# A nanobody interface, one side chain at a time

The target was a bacterial archease domain-containing protein, possibly a single domain of it.

Target sequence: MKSYKILDHTADIGIEVCGKTKKEALANTVEAMFDLIADSENISVVQEKHLTITGADTADMLINLLREALYLFHADAWLCKRCEILELNDEKVAARVFGEPYAAKKHQLKMEIKAVTYHTLKIERVEKGWRARVIFDV

Starting nanobody, numbered sequentially along the chain: QVQLVESGGGLVQAGGSLRLSCAASGSDRPFMTMGWYRQAPGKQRELVAAITIFGRTNYADSVKGRFTLSRDNAKNTVYLQMNSLKPEDTAVYYCNVERGESYWGQGTQVTVSS

All structures and outcomes here were computational predictions, and none was measured experimentally.

## CDR2 and the surface around target Glu112

The first variant changed binder arginine 56 to lysine. This CDR2 arginine formed a salt bridge with target Glu112 and lay near the like-charged target Lys114. The variant was predicted to come out behind its parent, the starting nanobody. Lys56 only grazed Glu112, and binder Thr52 lost its hydrogen bond and packing there. Positive charge alone was apparently insufficient, perhaps because lysine lacks arginine's reach and broad hydrogen-bonding tip.

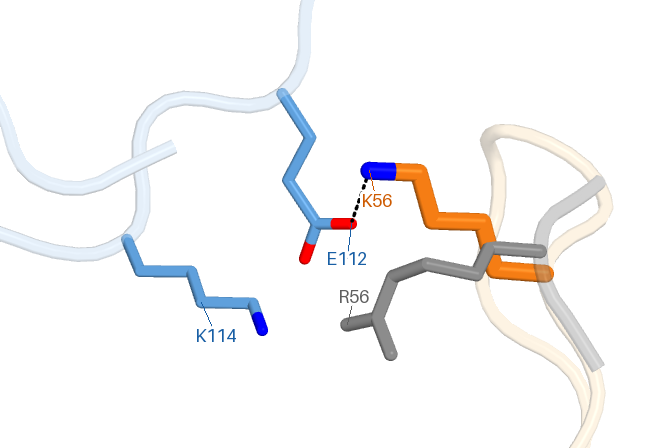
Arginine 56 to lysine, with the old side chain gray, the new one orange, and target Glu112 and Lys114 blue. Dashes in these pictures mark polar contacts in a single prediction; the discussion ignores those that don't recur across predictions.

The next variant combined threonine 52 to serine with phenylalanine 54 to valine. Thr52 hydrogen-bonded to target Glu112, while Phe54 lay against target Ile37, Phe73, Leu109, Lys110, Met111 and Glu112. This form was predicted to perform far worse than the parent and could not be placed reliably on the target. Both replacements removed nonpolar bulk, but their effects could not be separated.

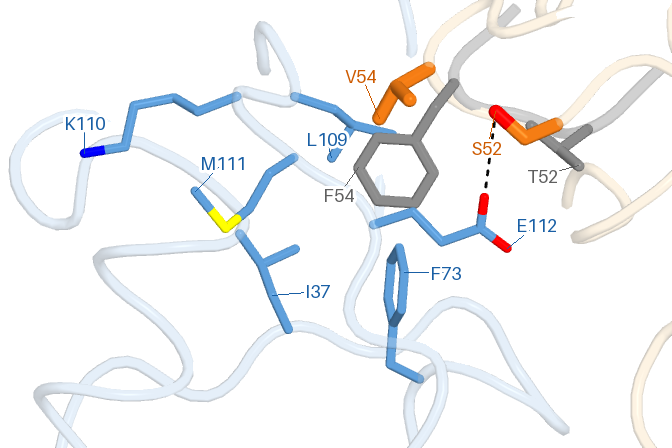
Threonine 52 to serine and phenylalanine 54 to valine, with target Ile37, Phe73 and Leu109 through Glu112.

Changing threonine 52 to aspartate altered only that hydrogen-bond partner of target Glu112. Predicted recognition was far poorer, and no dependable binding geometry emerged. Aspartate would exchange a hydroxyl donor for a negative charge beside the glutamate, making repulsion a plausible cause.

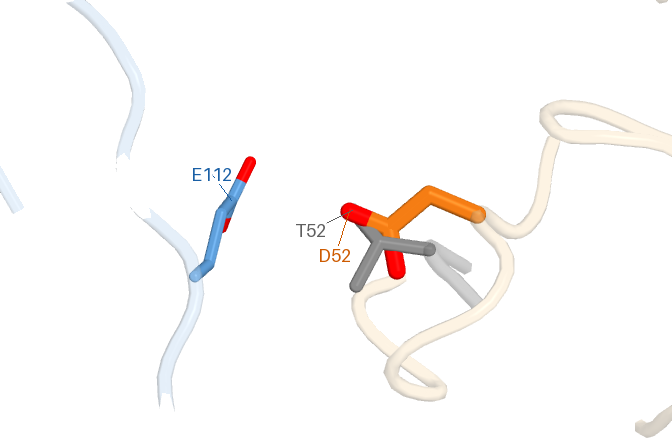
Threonine 52 to aspartate beside target Glu112.

Phenylalanine 54 to isoleucine put a branched aliphatic group in place of the ring that met target Ile37, Phe73, Leu109 and Met111. The variant was expected to fall behind the parent, and its placement was uncertain. Hydrophobicity alone seemed not to satisfy this patch, which may have suited a broad, flat side chain.

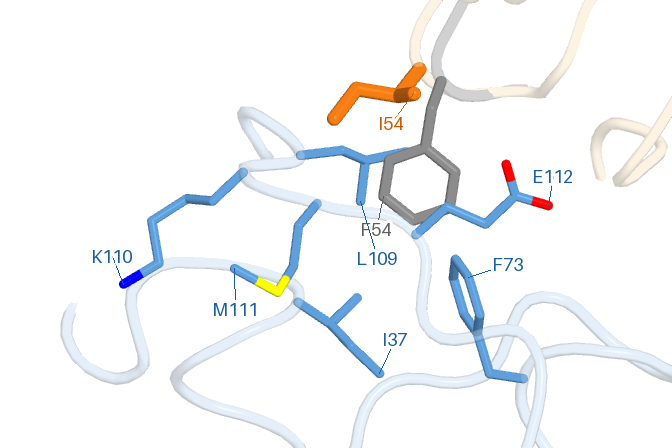
Phenylalanine 54 to isoleucine, with target Ile37, Phe73 and Leu109 through Glu112.

Phenylalanine 54 to lysine offered the same patch, and target Glu112 at its edge, a flexible, positively charged chain. This form performed far worse than the parent in the prediction, with no trustworthy arrangement of the complex. Any attraction to Glu112 probably could not repay losing the ring and bringing a charge among nonpolar groups. The starting nanobody remained the parent.

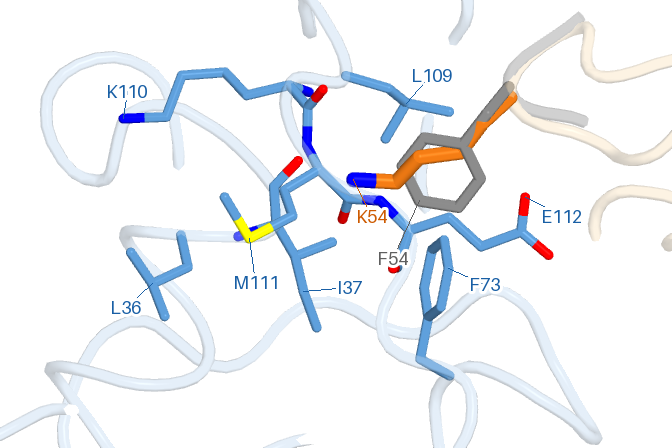
Phenylalanine 54 to lysine, overlaid on the parent's pose, with target Leu36, Ile37, Phe73 and Leu109 through Glu112.

## The loops facing target Phe73, Asp76 and Tyr102

In CDR3, arginine 99 to leucine replaced a side chain resting against target Ala75 and Asp76. Predicted recognition was better, and this variant became the parent. Leu99 touched the same residues, so the contacts did not explain the gain. Arginine had formed no salt bridge here, and leucine may have supplied similar packing with less flexibility and no charge to desolvate.

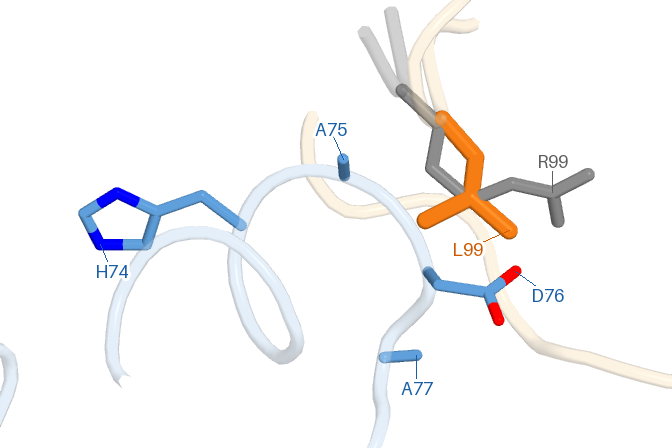
Arginine 99 to leucine beside target His74, Ala75, Asp76 and Ala77.

On this parent, phenylalanine 54 to leucine was paired with glycine 100 to tyrosine. Phe54 occupied the target's hydrophobic patch, while Gly100 in CDR3 brushed target His74 and Ala75. The variant was predicted to come out far behind the parent, and its position could not be established. Losing the ring, crowding CDR3 with a large side chain, or both could have been responsible.

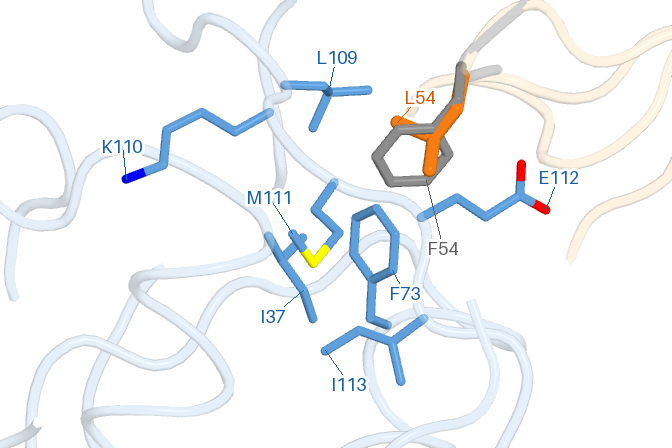
Phenylalanine 54 to leucine, overlaid on the parent's pose, with target Ile37, Phe73 and Leu109 through Ile113.

In CDR1, proline 30 to valine came together with threonine 33 to tyrosine. Pro30 lay against target Tyr102, whereas Thr33 had no consistent target contact. This form was predicted to perform better, and both replacements were carried forward. Val30 still met Tyr102, and Tyr33 made no steady contact. Relative to the parent, binder Ile53 gained packing against target Phe73, binder Thr52 lost its hydrogen bond and packing with target Glu112, and binder Leu99 lost target Ala75. These scattered changes suggested that the loops had settled differently, without showing which replacement was responsible.

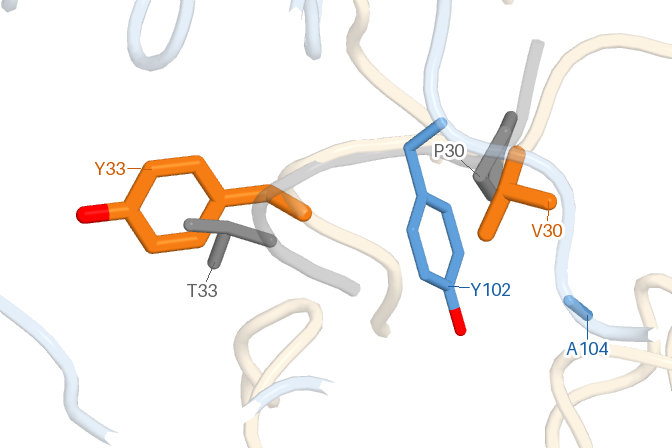
Proline 30 to valine and threonine 33 to tyrosine, with target Tyr102 and Ala104.

Phenylalanine 54 to tyrosine added a hydroxyl to a ring that now contacted target Phe73, Leu109, Met111 and Glu112. Predicted recognition was poorer. Tyr54 kept all those partners, leaving no obvious explanation in the contacts, although a polar hydroxyl may have been costly in such nonpolar surroundings.

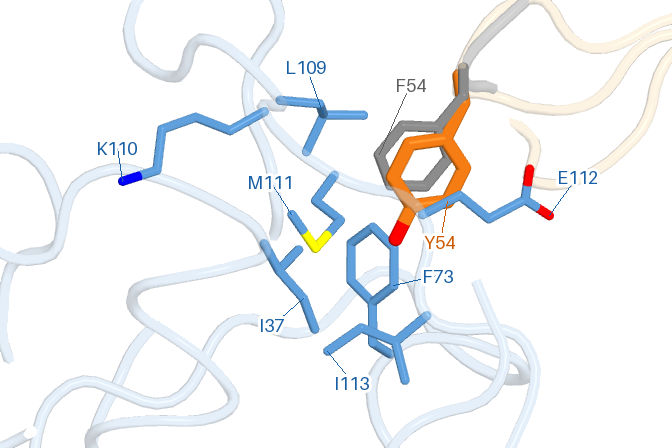
Phenylalanine 54 to tyrosine, with target Ile37, Phe73 and Leu109 through Ile113.

Leucine 99 to arginine restored the original residue where leucine leaned on target Asp76. The variant was expected to finish far behind the parent. Arg99 kept the packing and added both a salt bridge to Asp76 and a hydrogen bond to its backbone, but binder Arg29 lost its own bond to that backbone. The arginines may have competed for one site, a reminder that an attractive new interaction can displace an existing one.

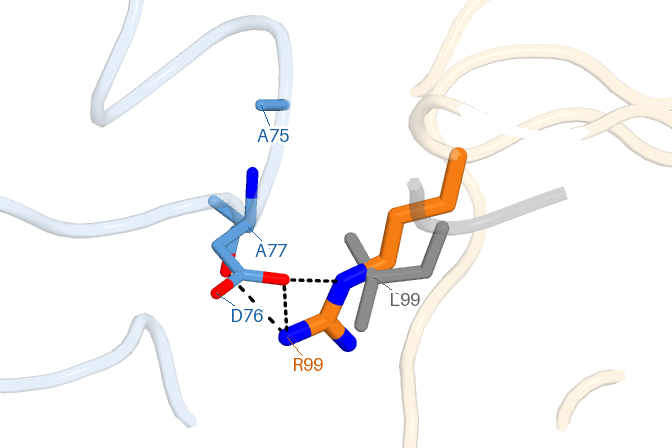
Leucine 99 to arginine beside target Ala75, Asp76 and Ala77.

Valine 30 to proline reverted the residue touching target Tyr102 while keeping binder Tyr33. This form was computed to perform worse than the parent. Pro30 still met Tyr102, binder Thr52 recovered its hydrogen bond and packing with target Glu112, and binder Phe54 regained target Ile37. Valine was therefore favored in this background for a reason the contacts did not reveal, possibly freedom from proline's backbone constraint.

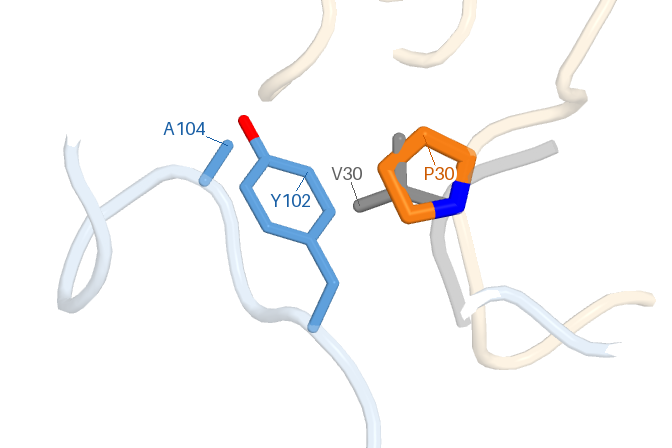
Valine 30 to proline beside target Tyr102 and Ala104.

Leucine 99 to methionine placed a longer, unbranched chain at the contact with target Asp76. Predicted recognition was far poorer, even though Met99 reached target Ala75 as well as Asp76. Since both methionine and arginine trailed leucine, its compact, branched shape seemed more important than simply being uncharged.

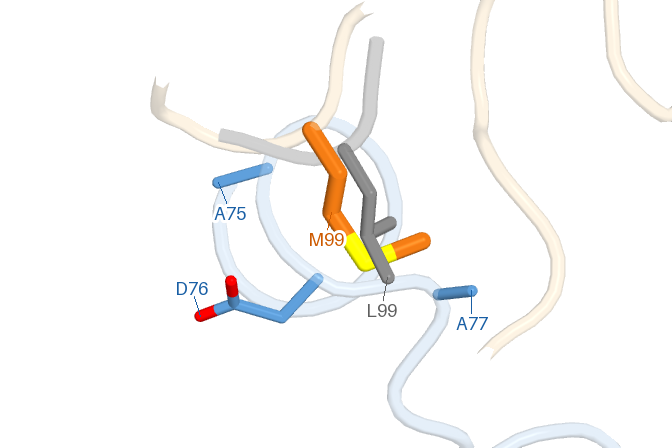
Leucine 99 to methionine beside target Ala75, Asp76 and Ala77.

Back in CDR2, threonine 52 to arginine accompanied isoleucine 53 to valine. Thr52 by then only skimmed target Glu112, and Ile53 nestled against target Phe73, Tyr102 and Leu109. The variant was predicted to come out far behind the parent. Arg52 made a salt bridge with Glu112 and Val53 kept isoleucine's partners, so the contacts did not account for the loss. Arginine's bulk or valine's looser fit might have contributed.

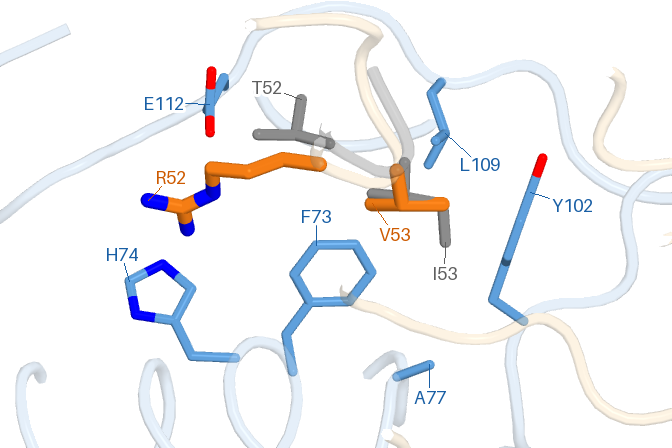
Threonine 52 to arginine and isoleucine 53 to valine, with target Phe73, His74, Ala77, Tyr102, Leu109 and Glu112.

## CDR1 and the target helix around His74

Methionine 32 to leucine altered a CDR1 side chain that touched target Phe73, His74 and Ala77. This form was predicted to perform worse than the parent. Leu32 contacted target Ala75 and Ala77, and the backbone-to-backbone hydrogen bond between binder Gly100 and target Ala75 disappeared. Leucine's branched bulk may have held the helix away from CDR3.

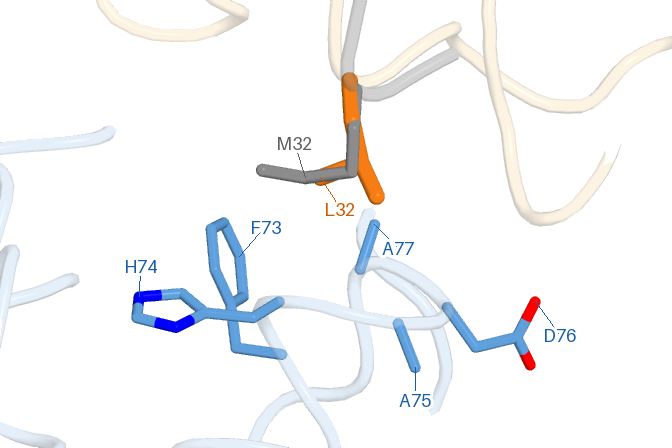
Methionine 32 to leucine, with target Phe73 through Ala77.

Methionine 32 to alanine cut the same side chain, facing target Phe73, His74 and Ala77, down to a methyl group. Predicted recognition was better, and the variant became the parent. Ala32 sat against target Ala75. In the binder's CDR2, Thr52 regained its hydrogen bond to target Glu112, Ile53 reached target Ala77, and Phe54 reached target Ile37, although Arg29 in CDR1 lost its salt bridge with target Asp76. A smaller residue probably let the neighboring loop seat more closely.

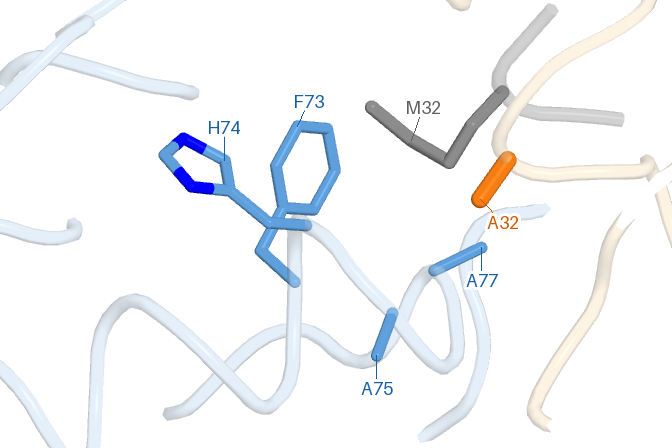
Methionine 32 to alanine, with target Phe73, His74, Ala75 and Ala77.

Alanine 32 to aspartate was then combined with glycine 100 to asparagine. Ala32 touched target Ala75, while the Gly100 backbone hydrogen-bonded to the Ala75 backbone and to target Asp76. The variant was expected to fall far behind the parent, and no reliable complex was obtained. A negative charge near Asp76 or a side chain disturbing the close backbone approach could each have been harmful.

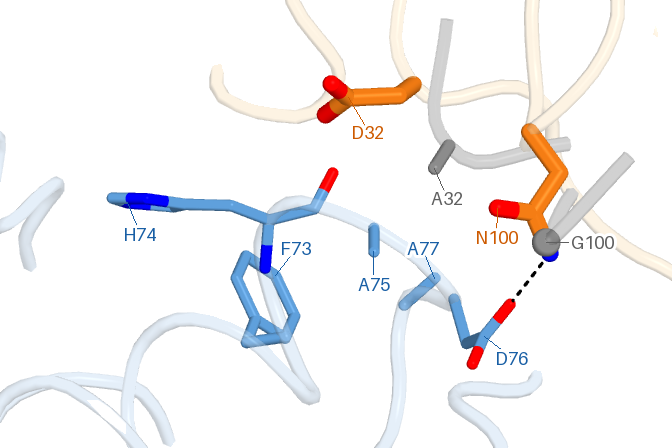
Alanine 32 to aspartate and glycine 100 to asparagine, with target Phe73 through Ala77.

Arginine 29 to histidine changed the CDR1 residue that hydrogen-bonded to the backbone of target Asp76 and lay along target Pro101. This form was modelled as performing far worse than the parent. His29 retained the Pro101 contact but lost the hydrogen bond, probably because the shorter side chain could not span the distance. Histidine, being mostly neutral, would also offer less attraction to Asp76.

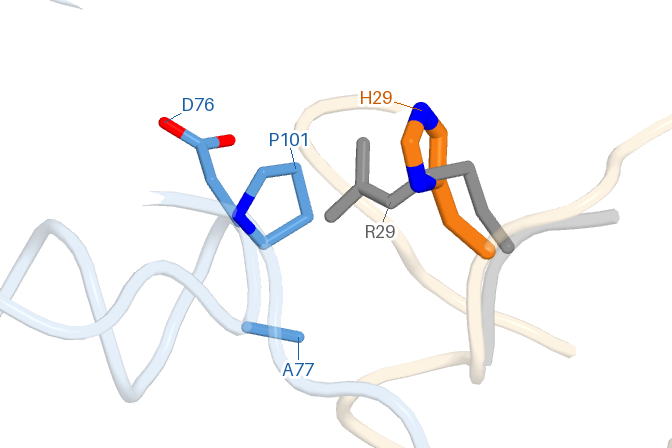
Arginine 29 to histidine, with target Asp76, Ala77 and Pro101.

Tyrosine 33 to phenylalanine removed the hydroxyl from a binder residue in only glancing contact with target His74. Predicted recognition was poorer, so tyrosine stayed. Phe33 made the same marginal contact, leaving the difference unexplained. The hydroxyl may have helped through solvation or by supporting the nanobody's own loops.

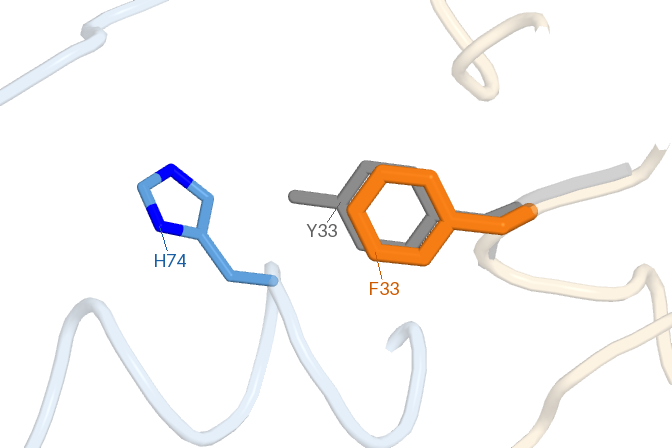
Tyrosine 33 to phenylalanine beside target His74.

## The interface as a whole

The best design carried proline 30 to valine, methionine 32 to alanine, threonine 33 to tyrosine and arginine 99 to leucine. It was predicted to perform far better than the starting nanobody, and its interface was modelled with confidence.

Final nanobody: QVQLVESGGGLVQAGGSLRLSCAASGSDRVFAYMGWYRQAPGKQRELVAAITIFGRTNYADSVKGRFTLSRDNAKNTVYLQMNSLKPEDTAVYYCNVELGESYWGQGTQVTVSS

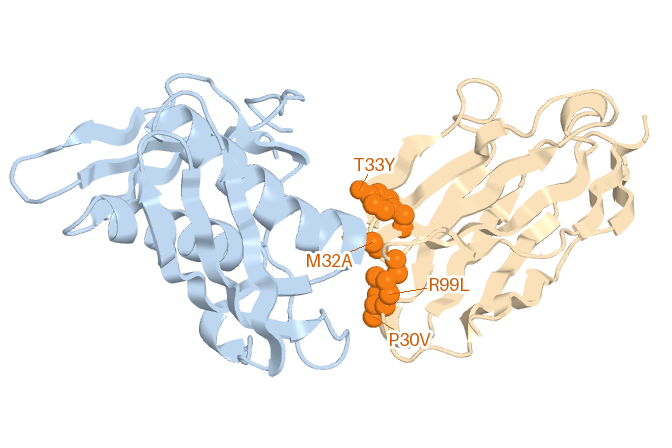
The final complex, with the target pale blue, the binder pale orange and side chains differing from the start as orange spheres.

In the binder's CDR2, the predictions favored phenylalanine at position 54 against target Ile37, Phe73, Leu109 and Met111, with Ile53 extending the nonpolar contact to target Tyr102. Isoleucine, lysine and even tyrosine were poorer substitutes for that ring. Beside target Glu112, they favored arginine at binder position 56 and a small, neutral threonine at 52.

Around target Ala75 and Asp76, they favored a binder able to approach closely, with a small alanine at 32, a compact leucine at 99, glycine at 100 bonding through its backbone, and a long arginine at 29 reaching the target's backbone. Valine at 30 and tyrosine at 33 were also preferred, for less evident reasons.

The predictions argued against a negative charge at binder position 52, bulk at 32, histidine at 29 and long, flexible chains at 99. They also cautioned against choosing a replacement for its salt bridge alone, since variants that added one still fell far behind. Shape and fit across all three loops appeared to matter more.